Mutating a minibinder against 50S ribosomal protein L14

The target was 50S ribosomal protein L14 from Eubacteriales.

Target sequence: MVFEEGQVVVSQAGHDKGNLYCVIGVDGEFLLLADGKRKKVDRPKRKRRSHAAGAGYPAHPHVLSLRRNGQSPADSELRRALAAVRDQMSSDQGGNTLGKK

Starting binder sequence: SEYNFSIYGIFPLDNDLVSVLVFMKEEDVSEEEVKAVGEIVGREIVKKLGAKKIEVFVYKPGAKPSVKNPPLKEYTWSGEEILALQ

This is the structural model for those sequences.
């Protein structure tokens, strides 16, 4: 089991290669992916787990908390969560430590 | 200076909510120590960034956050509450 709900992944194949998504569900060999923008929470993208890779950052803690309580994130929450990961990825390319201060 | 925790990530969200992911450096920590860390982090982040609401998620070292692996503690304060402590 490579992927879990709340995890941020990057698409490895297809037209959306390189896009970031949050895993909002797992259905056998498929991940249900949303970014709150092109793929909204109520109409997620189905992608084979073999065509996605972890983004290398921990699952978003707010999204995990919502899921533990049986709740779904809003599209806007996903957009902000993924923007934060993108910012962290950019900072890491420059060698800076994530999120300190 | 040196702390027994590290801030891994700061995640701003809707409605001026900020969520912060923290890892302790030691596995054997008391609930009082964890709470003190939550308060220190919450206060410092609200001071520096502002927030109407702050969430602090504190994990033991090496933990992998997931739905099935929750933090040691989750703390939620309004920005006013956390600034008023101490």
């Amino acid at each position: 089991m490579v992927f879990e709900e709340g995890q941020v992944v990057v698409s490895q194949a297809g037209h959306d290669k390189g896009n970031l998504y949050c895993v909002i569900g797992v259905d056998g060999e498929f991940l249900l992916l949303a970014d709150g923008k092109r793929k909204k929470v109520d109409r997620p993208k189905r992608k084979r787990r073999s065509h996605a890779a972890g983004a290398g950052y921990p699952a978003h803690p707010h999204v995990l908390s919502l899921r533990r309580n049986g709740q779904s994130p809003a599209d806007s929450e996903l957009r902000r969560a993924l923007a934060a990961v993108r910012d962290q990825m950019s900072s890491d390319q420059g060698g800076n430590t994530l999120g300190k201060k | 200076s040196e702390y027994n925790f590290s801030i891994y990530g700061i995640f701003p969200l809707d409605n001026d909510l900020v969520s912060v992911l923290v890892f302790m450096k030691e596995e054997d920590v008391s609930e009082e120590e964890v709470k003190a860390v939550g308060e220190i982090v919450g206060r410092e982040i609200v001071k520096k960034l502002g927030a109407k609401k702050i969430e602090v998620f504190v994990y033991k070292p090496g933990a992998k956050p997931s739905v099935k692996n929750p933090p040691l503690k989750e703390y939620t304060w309004s920005g006013e509450e956390i600034l008023a402590l101490q």

All structures and changes in binding were computed predictions, and none was checked by experiment.

1. The starting binder served as the first template, the best design so far against which a new one was compared. L17->M, in its second strand, was predicted to be tolerated. Leucine only grazed target H62 and methionine did the same, so the exchange of hydrophobic side chains added little. Binder L13 lost its packing against target H60 without evident cost. The template kept L17.

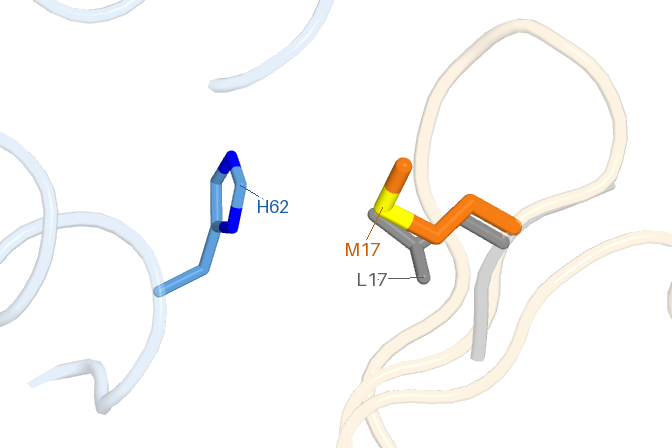
L17->M beside target H62, with the old side chain in gray, the new one in orange and the target in blue. In every panel, a dashed line is a polar contact in that particular model; the text goes by what most predictions agree on, which may be fewer bonds.

2. E55->F, in the third strand, was predicted to be damaging and was dropped. Glutamate had formed a hydrogen bond with target H62. Phenylalanine packed against that histidine instead, as did binder F57, but its ring could not supply the same bond. A polar partner for H62 appeared to be worth more than added nonpolar contact.

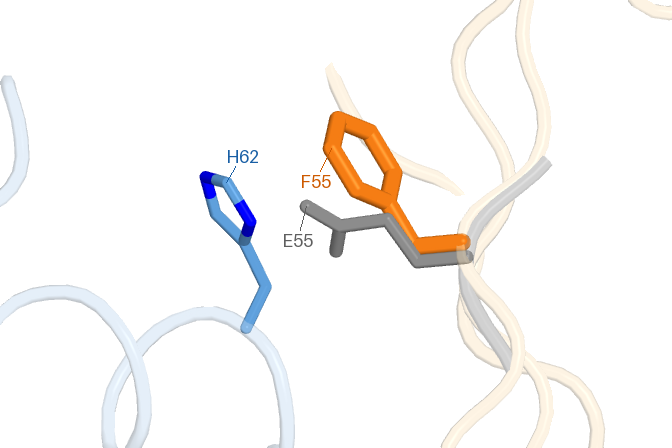
E55->F beside target H62.

3. The loop mutation V67->Y was predicted to be severely damaging. Valine had rested against target E5 and R68, whereas the tyrosine design could not be placed reliably on the target. The large ring may not have fitted a site occupied by a compact, branched side chain. V67 was retained.

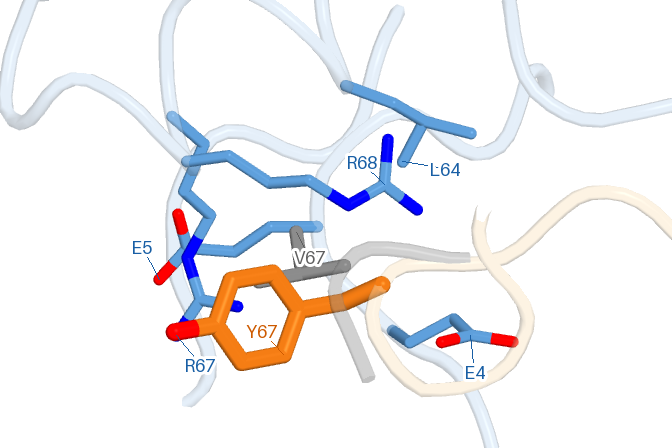
V67->Y with target E4, E5, L64, R67 and R68.

4. K64->F, in the same loop, was predicted to be advantageous. Lysine had made no lasting contact, while phenylalanine lay against target G56, Y57 and P58. Glycine, tyrosine and proline all offer surfaces that suit an aromatic ring, which probably explained the gain. Elsewhere, binder Y8 gained packing with target Q88 and binder F11 with target A84, while binder L13 replaced D14 in packing against target R80. This design became the template.

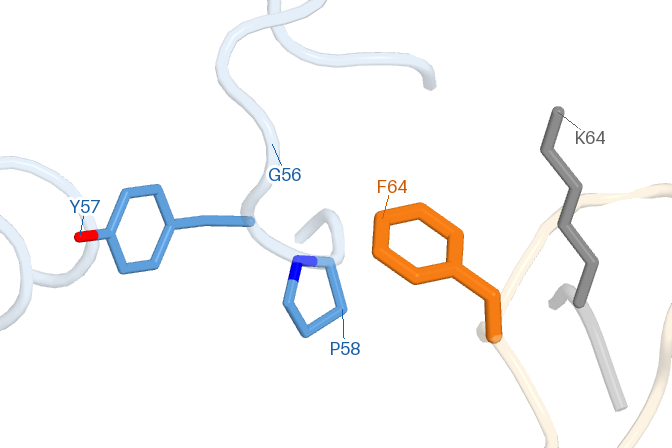
K64->F with target G56, Y57 and P58.

5. In the first strand, F11->N was predicted to be damaging. Phenylalanine had reached target H60, P61 and A84, but asparagine touched only H60. Binder L21 gained contact with target P61, apparently too little to compensate for putting a polar amide in place of a hydrophobic ring. The mutation was discarded.

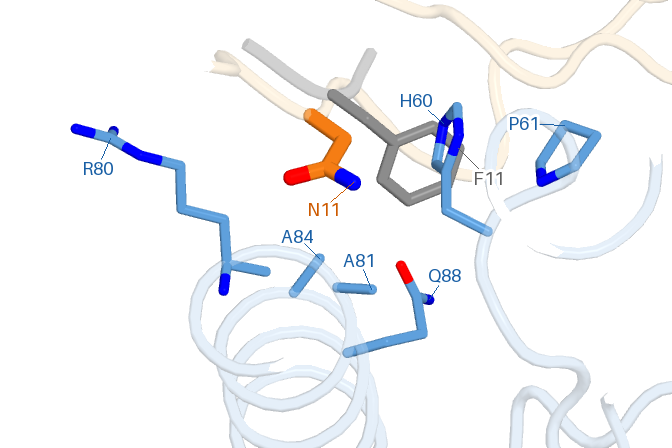
F11->N with target H60, P61, R80, A81, A84 and Q88.

6. Severe damage was predicted for S19->E, in the second strand. Serine had sat at the edge of contact with target H60 and H62, and with glutamate no dependable arrangement of the complex emerged. A longer, charged side chain may have been hard to accommodate so near the histidines. The template was unchanged.

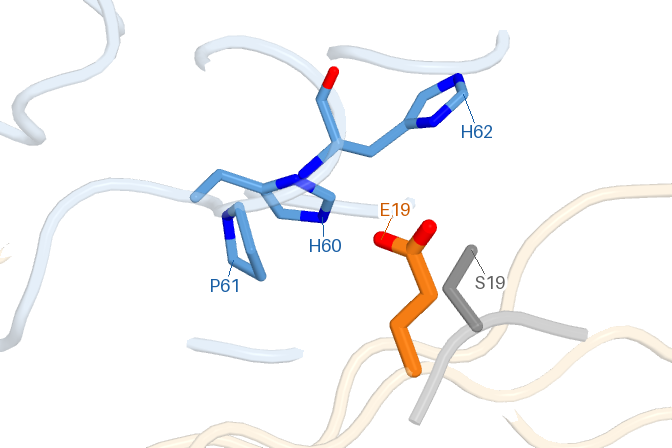
S19->E with target H60, P61 and H62.

7. The next design combined Y8->K in the first strand with the loop mutations N4->D and N15->Q, and it was predicted to be advantageous. Binder positions 4 and 15 had no stable target contact before or after. Tyrosine had packed against target P58 and Q88 and hydrogen-bonded to Q88, which lysine merely brushed. Binder F11 gained a backbone hydrogen bond to target H60 and binder L13 reached target A81, while binder D14 lost its hydrogen bond to target S76 and its salt bridge with target R80. These mixed changes did not clearly explain the gain or single out one mutation. All three entered the template.

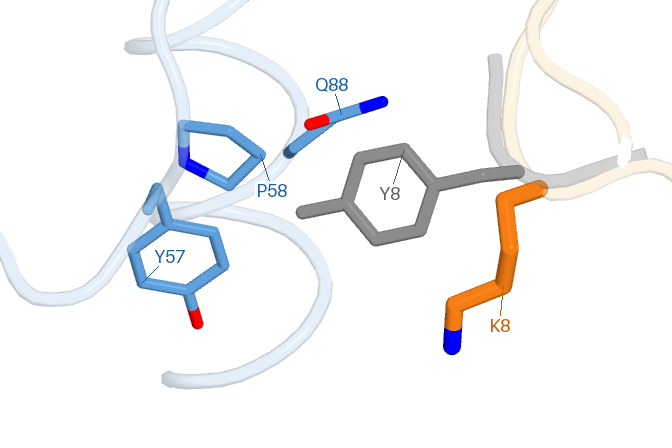
Y8->K with target Y57, P58 and Q88.

8. Together, S19->D and L21->E in the second strand and V67->I in the loop were predicted to be damaging. Aspartate packed against target H60, which serine had only skimmed, and glutamate met target P61, where leucine had no consistent contact in this template. Isoleucine kept valine's contact with target R68 and added target E5 and R67, while binder E55 stopped packing against target H62. The cost of stripping water from the new carboxylates may have outweighed the added contact, but the mutations were not tested separately. None was kept.

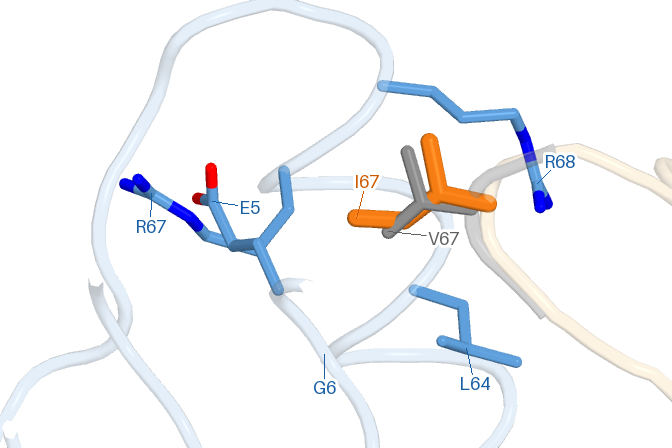
V67->I with target E5, G6, L64, R67 and R68.

9. V67->S was predicted to be damaging, so valine stayed. Serine gave up the packing against target R68 and formed hydrogen bonds to target E4 and the backbone of target E5. Such bonds compete with water at a protein surface, and they were probably worth less than valine's nonpolar contact with the arginine.

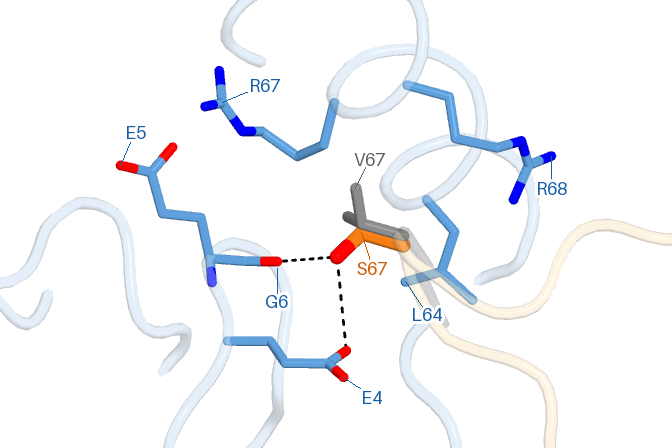
V67->S with target E4, E5, G6, L64, R67 and R68.

10. The reversion K8->Y was predicted to be tolerated. Where lysine had scarcely reached target Q88, tyrosine packed against target P58, Q88 and L98, and binder V67 gained a backbone hydrogen bond to target E4. The extra contact brought no clear benefit, and the template kept K8. The result also suggested that Y8->K alone did not account for the gain in design 7.

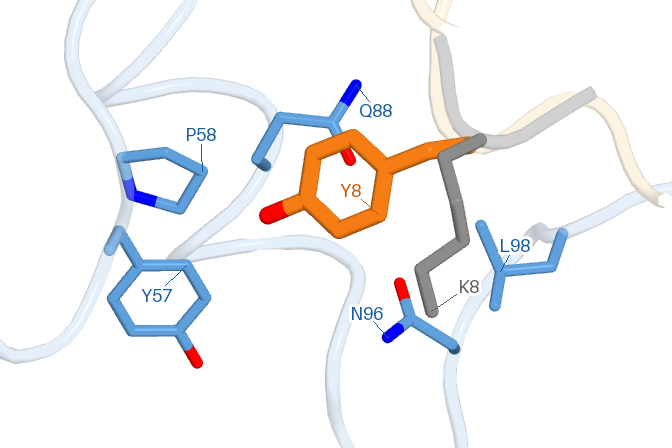
K8->Y with target Y57, P58, Q88, N96 and L98.

11. F11->V was predicted to be advantageous and was carried into the template. Phenylalanine had contacted target H60, P61, A84 and Q88, with a backbone hydrogen bond to H60. Valine packed against target H60, R80 and A84. Binder P12 gained a backbone hydrogen bond to target R80, and binder S19 now packed against and hydrogen-bonded to target H60. In exchange, binder L13 lost contact with target H60 and A81, and binder S66 lost its bond to target E4. A smaller side chain may have let the strands settle against the target. Since asparagine had fared poorly here, valine's hydrophobicity and preference for strands probably mattered too.

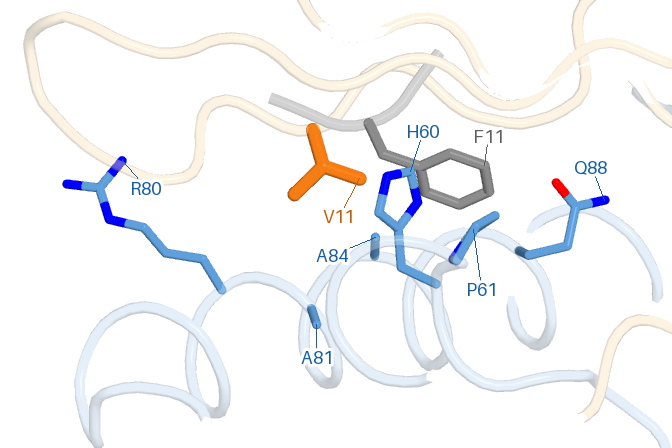
F11->V with target H60, P61, R80, A81, A84 and Q88.

12. In the third strand, Y59->M was predicted to be highly damaging. Tyrosine had lain against target P61, and the methionine design had no trustworthy placement. Aromatic rings stack well on proline, an interaction that a flexible chain probably could not reproduce. Y59 remained.

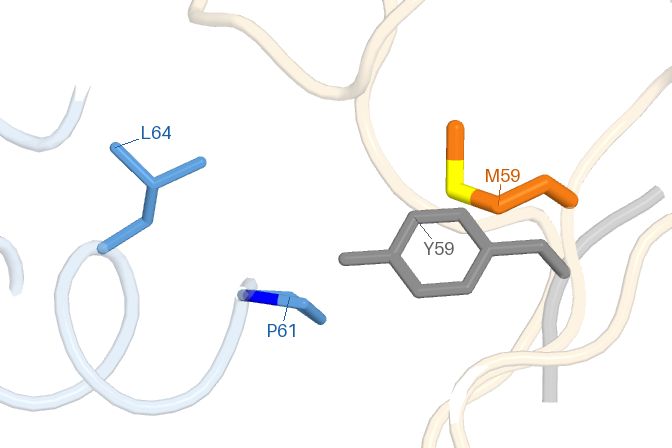
Y59->M with target P61 and L64.

13. K8->L was predicted to be severely damaging and was not adopted. Lysine had lightly touched target Q88 and L98. Leucine packed against L98, but binder S19 lost its hydrogen bond and packing with target H60. Tyrosine had also reached L98 without penalty in an earlier template, so the loss at H60 was the likelier cause, although the contacts did not show why leucine provoked it.

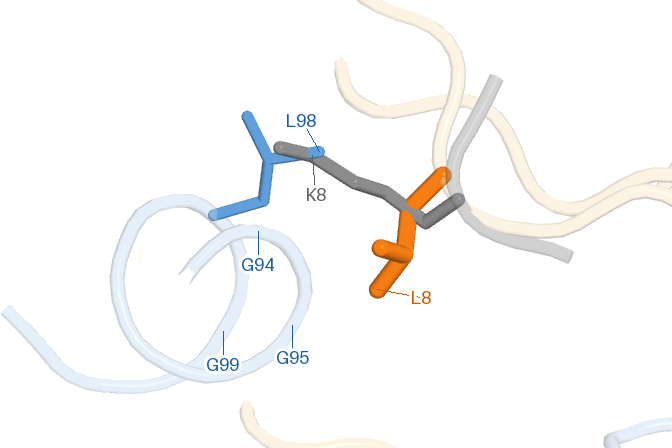
K8->L with target G94, G95, L98 and G99.

14. A design carrying E55->F, F64->K and V67->S was predicted to be highly damaging. In the template, glutamate had bonded to target H62, phenylalanine had covered target G56, Y57 and P58, and valine had held target R68 through packing and a backbone hydrogen bond. With all three replaced, the complex could not be modelled with confidence. Each new residue had been the poorer choice in an earlier comparison, but their shares of this loss were unknown. The template stood.

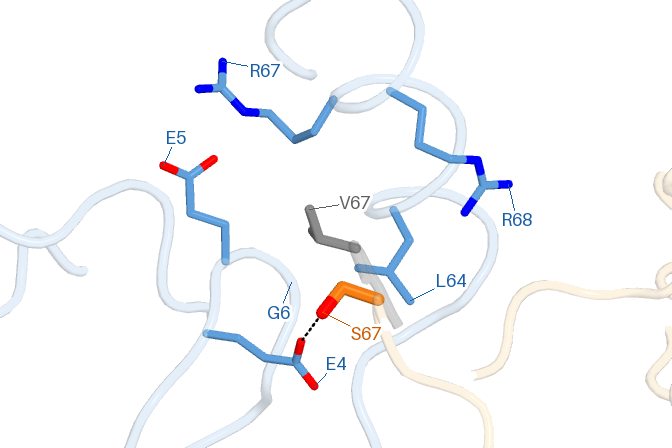
V67->S, from the combined design, with target E4, E5, G6, L64, R67 and R68.

15. For the loop mutation P65->F, the prediction was severe damage. Proline had rested against target P58, and the phenylalanine design found no convincing position on the target. Proline restricts the backbone, so its removal may have loosened the loop carrying binder F64 and V67, or the new ring may have been too bulky. Proline was kept.

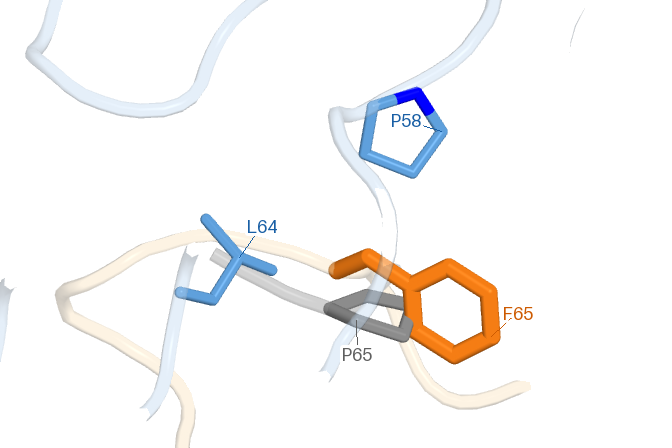
P65->F with target P58 and L64.

16. On its own, F64->K was predicted to be severely damaging. The packing against target G56, Y57 and P58 vanished, and lysine found no regular partner. Binder P12 lost its bond to target R80 and binder S19 its hold on target H60, although binder D14 regained a hydrogen bond to target S76. The ring therefore seemed to steady the interface beyond its own patch, and it was retained.

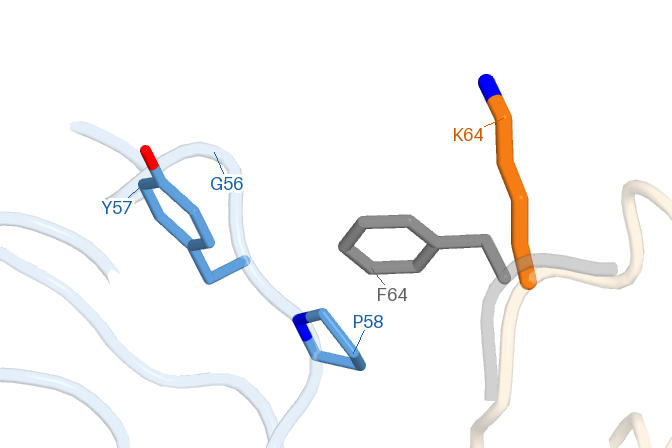
F64->K with target G56, Y57 and P58.

17. Farther along the loop, P70->H was predicted to be strongly damaging and was set aside. Histidine preserved proline's packing against target R68 and added a hydrogen bond to it. Binder S19 exchanged packing against target H60 for a backbone hydrogen bond. These contacts did not explain so large a loss, which may have reflected a less rigid loop.

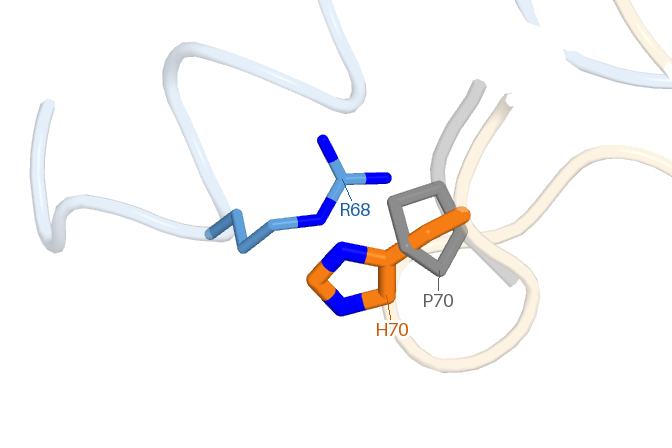
P70->H beside target R68.

18. I10->Q, L17->E and E55->K, in the first, second and third strands, were jointly predicted to be severely damaging. Isoleucine had grazed target K101 and leucine target H62, whereas neither replacement kept a stable contact. Lysine still hydrogen-bonded to target H62 but lacked glutamate's packing. The binder shifted, breaking the links from its P12 to target R80 and from its S19 to target H60. Altered charge or lost hydrophobic side chains could have been responsible, and no mutation was isolated. None was carried forward.

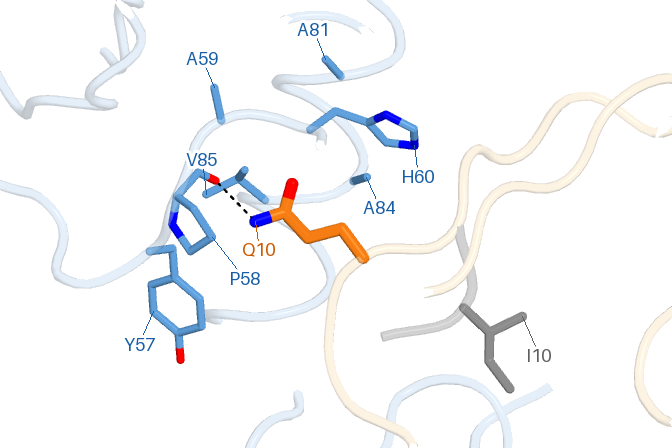
I10->Q, with the old binder laid onto the new pose, near target Y57, P58, A59, H60, A81, A84 and V85.

19. S19->Y was predicted to be highly damaging. Serine had fitted against target H60 and hydrogen-bonded to it, while tyrosine left the binder's placement uncertain. Both carry a hydroxyl, but tyrosine holds it at the end of a large ring. As with glutamate, the result suggested that there was little room here. Serine stayed.

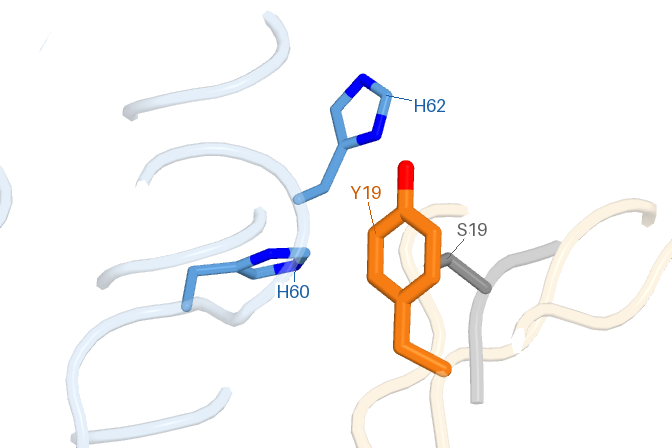
S19->Y with target H60 and H62.

The best binder overall was design 11, which carried N4->D, Y8->K, F11->V, N15->Q and K64->F. It was predicted to be a large improvement on the start, and its interface was modelled with confidence.

Final binder sequence: SEYDFSIKGIVPLDQDLVSVLVFMKEEDVSEEEVKAVGEIVGREIVKKLGAKKIEVFVYKPGAFPSVKNPPLKEYTWSGEEILALQ

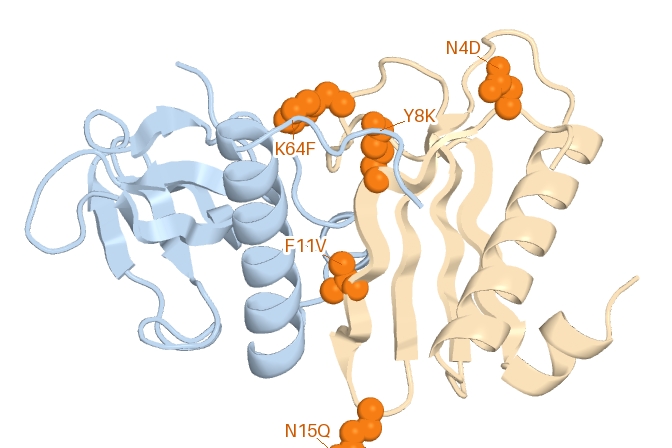
The whole final complex, with the target in pale blue, the binder in pale orange and side chains that differ from the start as orange spheres.

The predictions favored a binder that covered the target from G56 to R68 and reached the helix bearing target E77, R80 and A84. Aromatic side chains suited the target's prolines, with binder F64 against target G56, Y57 and P58, and binder Y59 against target P61. Around target H60, they favored compact residues: a hydrophobic valine at binder position 11 and a hydrogen-bonding serine at 19. Glutamate at binder position 55 was the preferred partner for target H62, while binder V67 and P70 suited target R68 and binder P65 suited target P58. Binder P12, L13, L21, F57, S66 and E74 also formed part of the interface, the last through a salt bridge with target R68, but none was varied alone.

The predictions argued against larger or acidic residues at binder position 19, asparagine at 11, leucine at 8, phenylalanine at 55, and tyrosine or serine at 67. They also disfavored giving up the binder's rings at 59 and 64 or its loop prolines at 65 and 70. Added contact alone was a poor guide, especially when it came at the expense of the fit around target H60.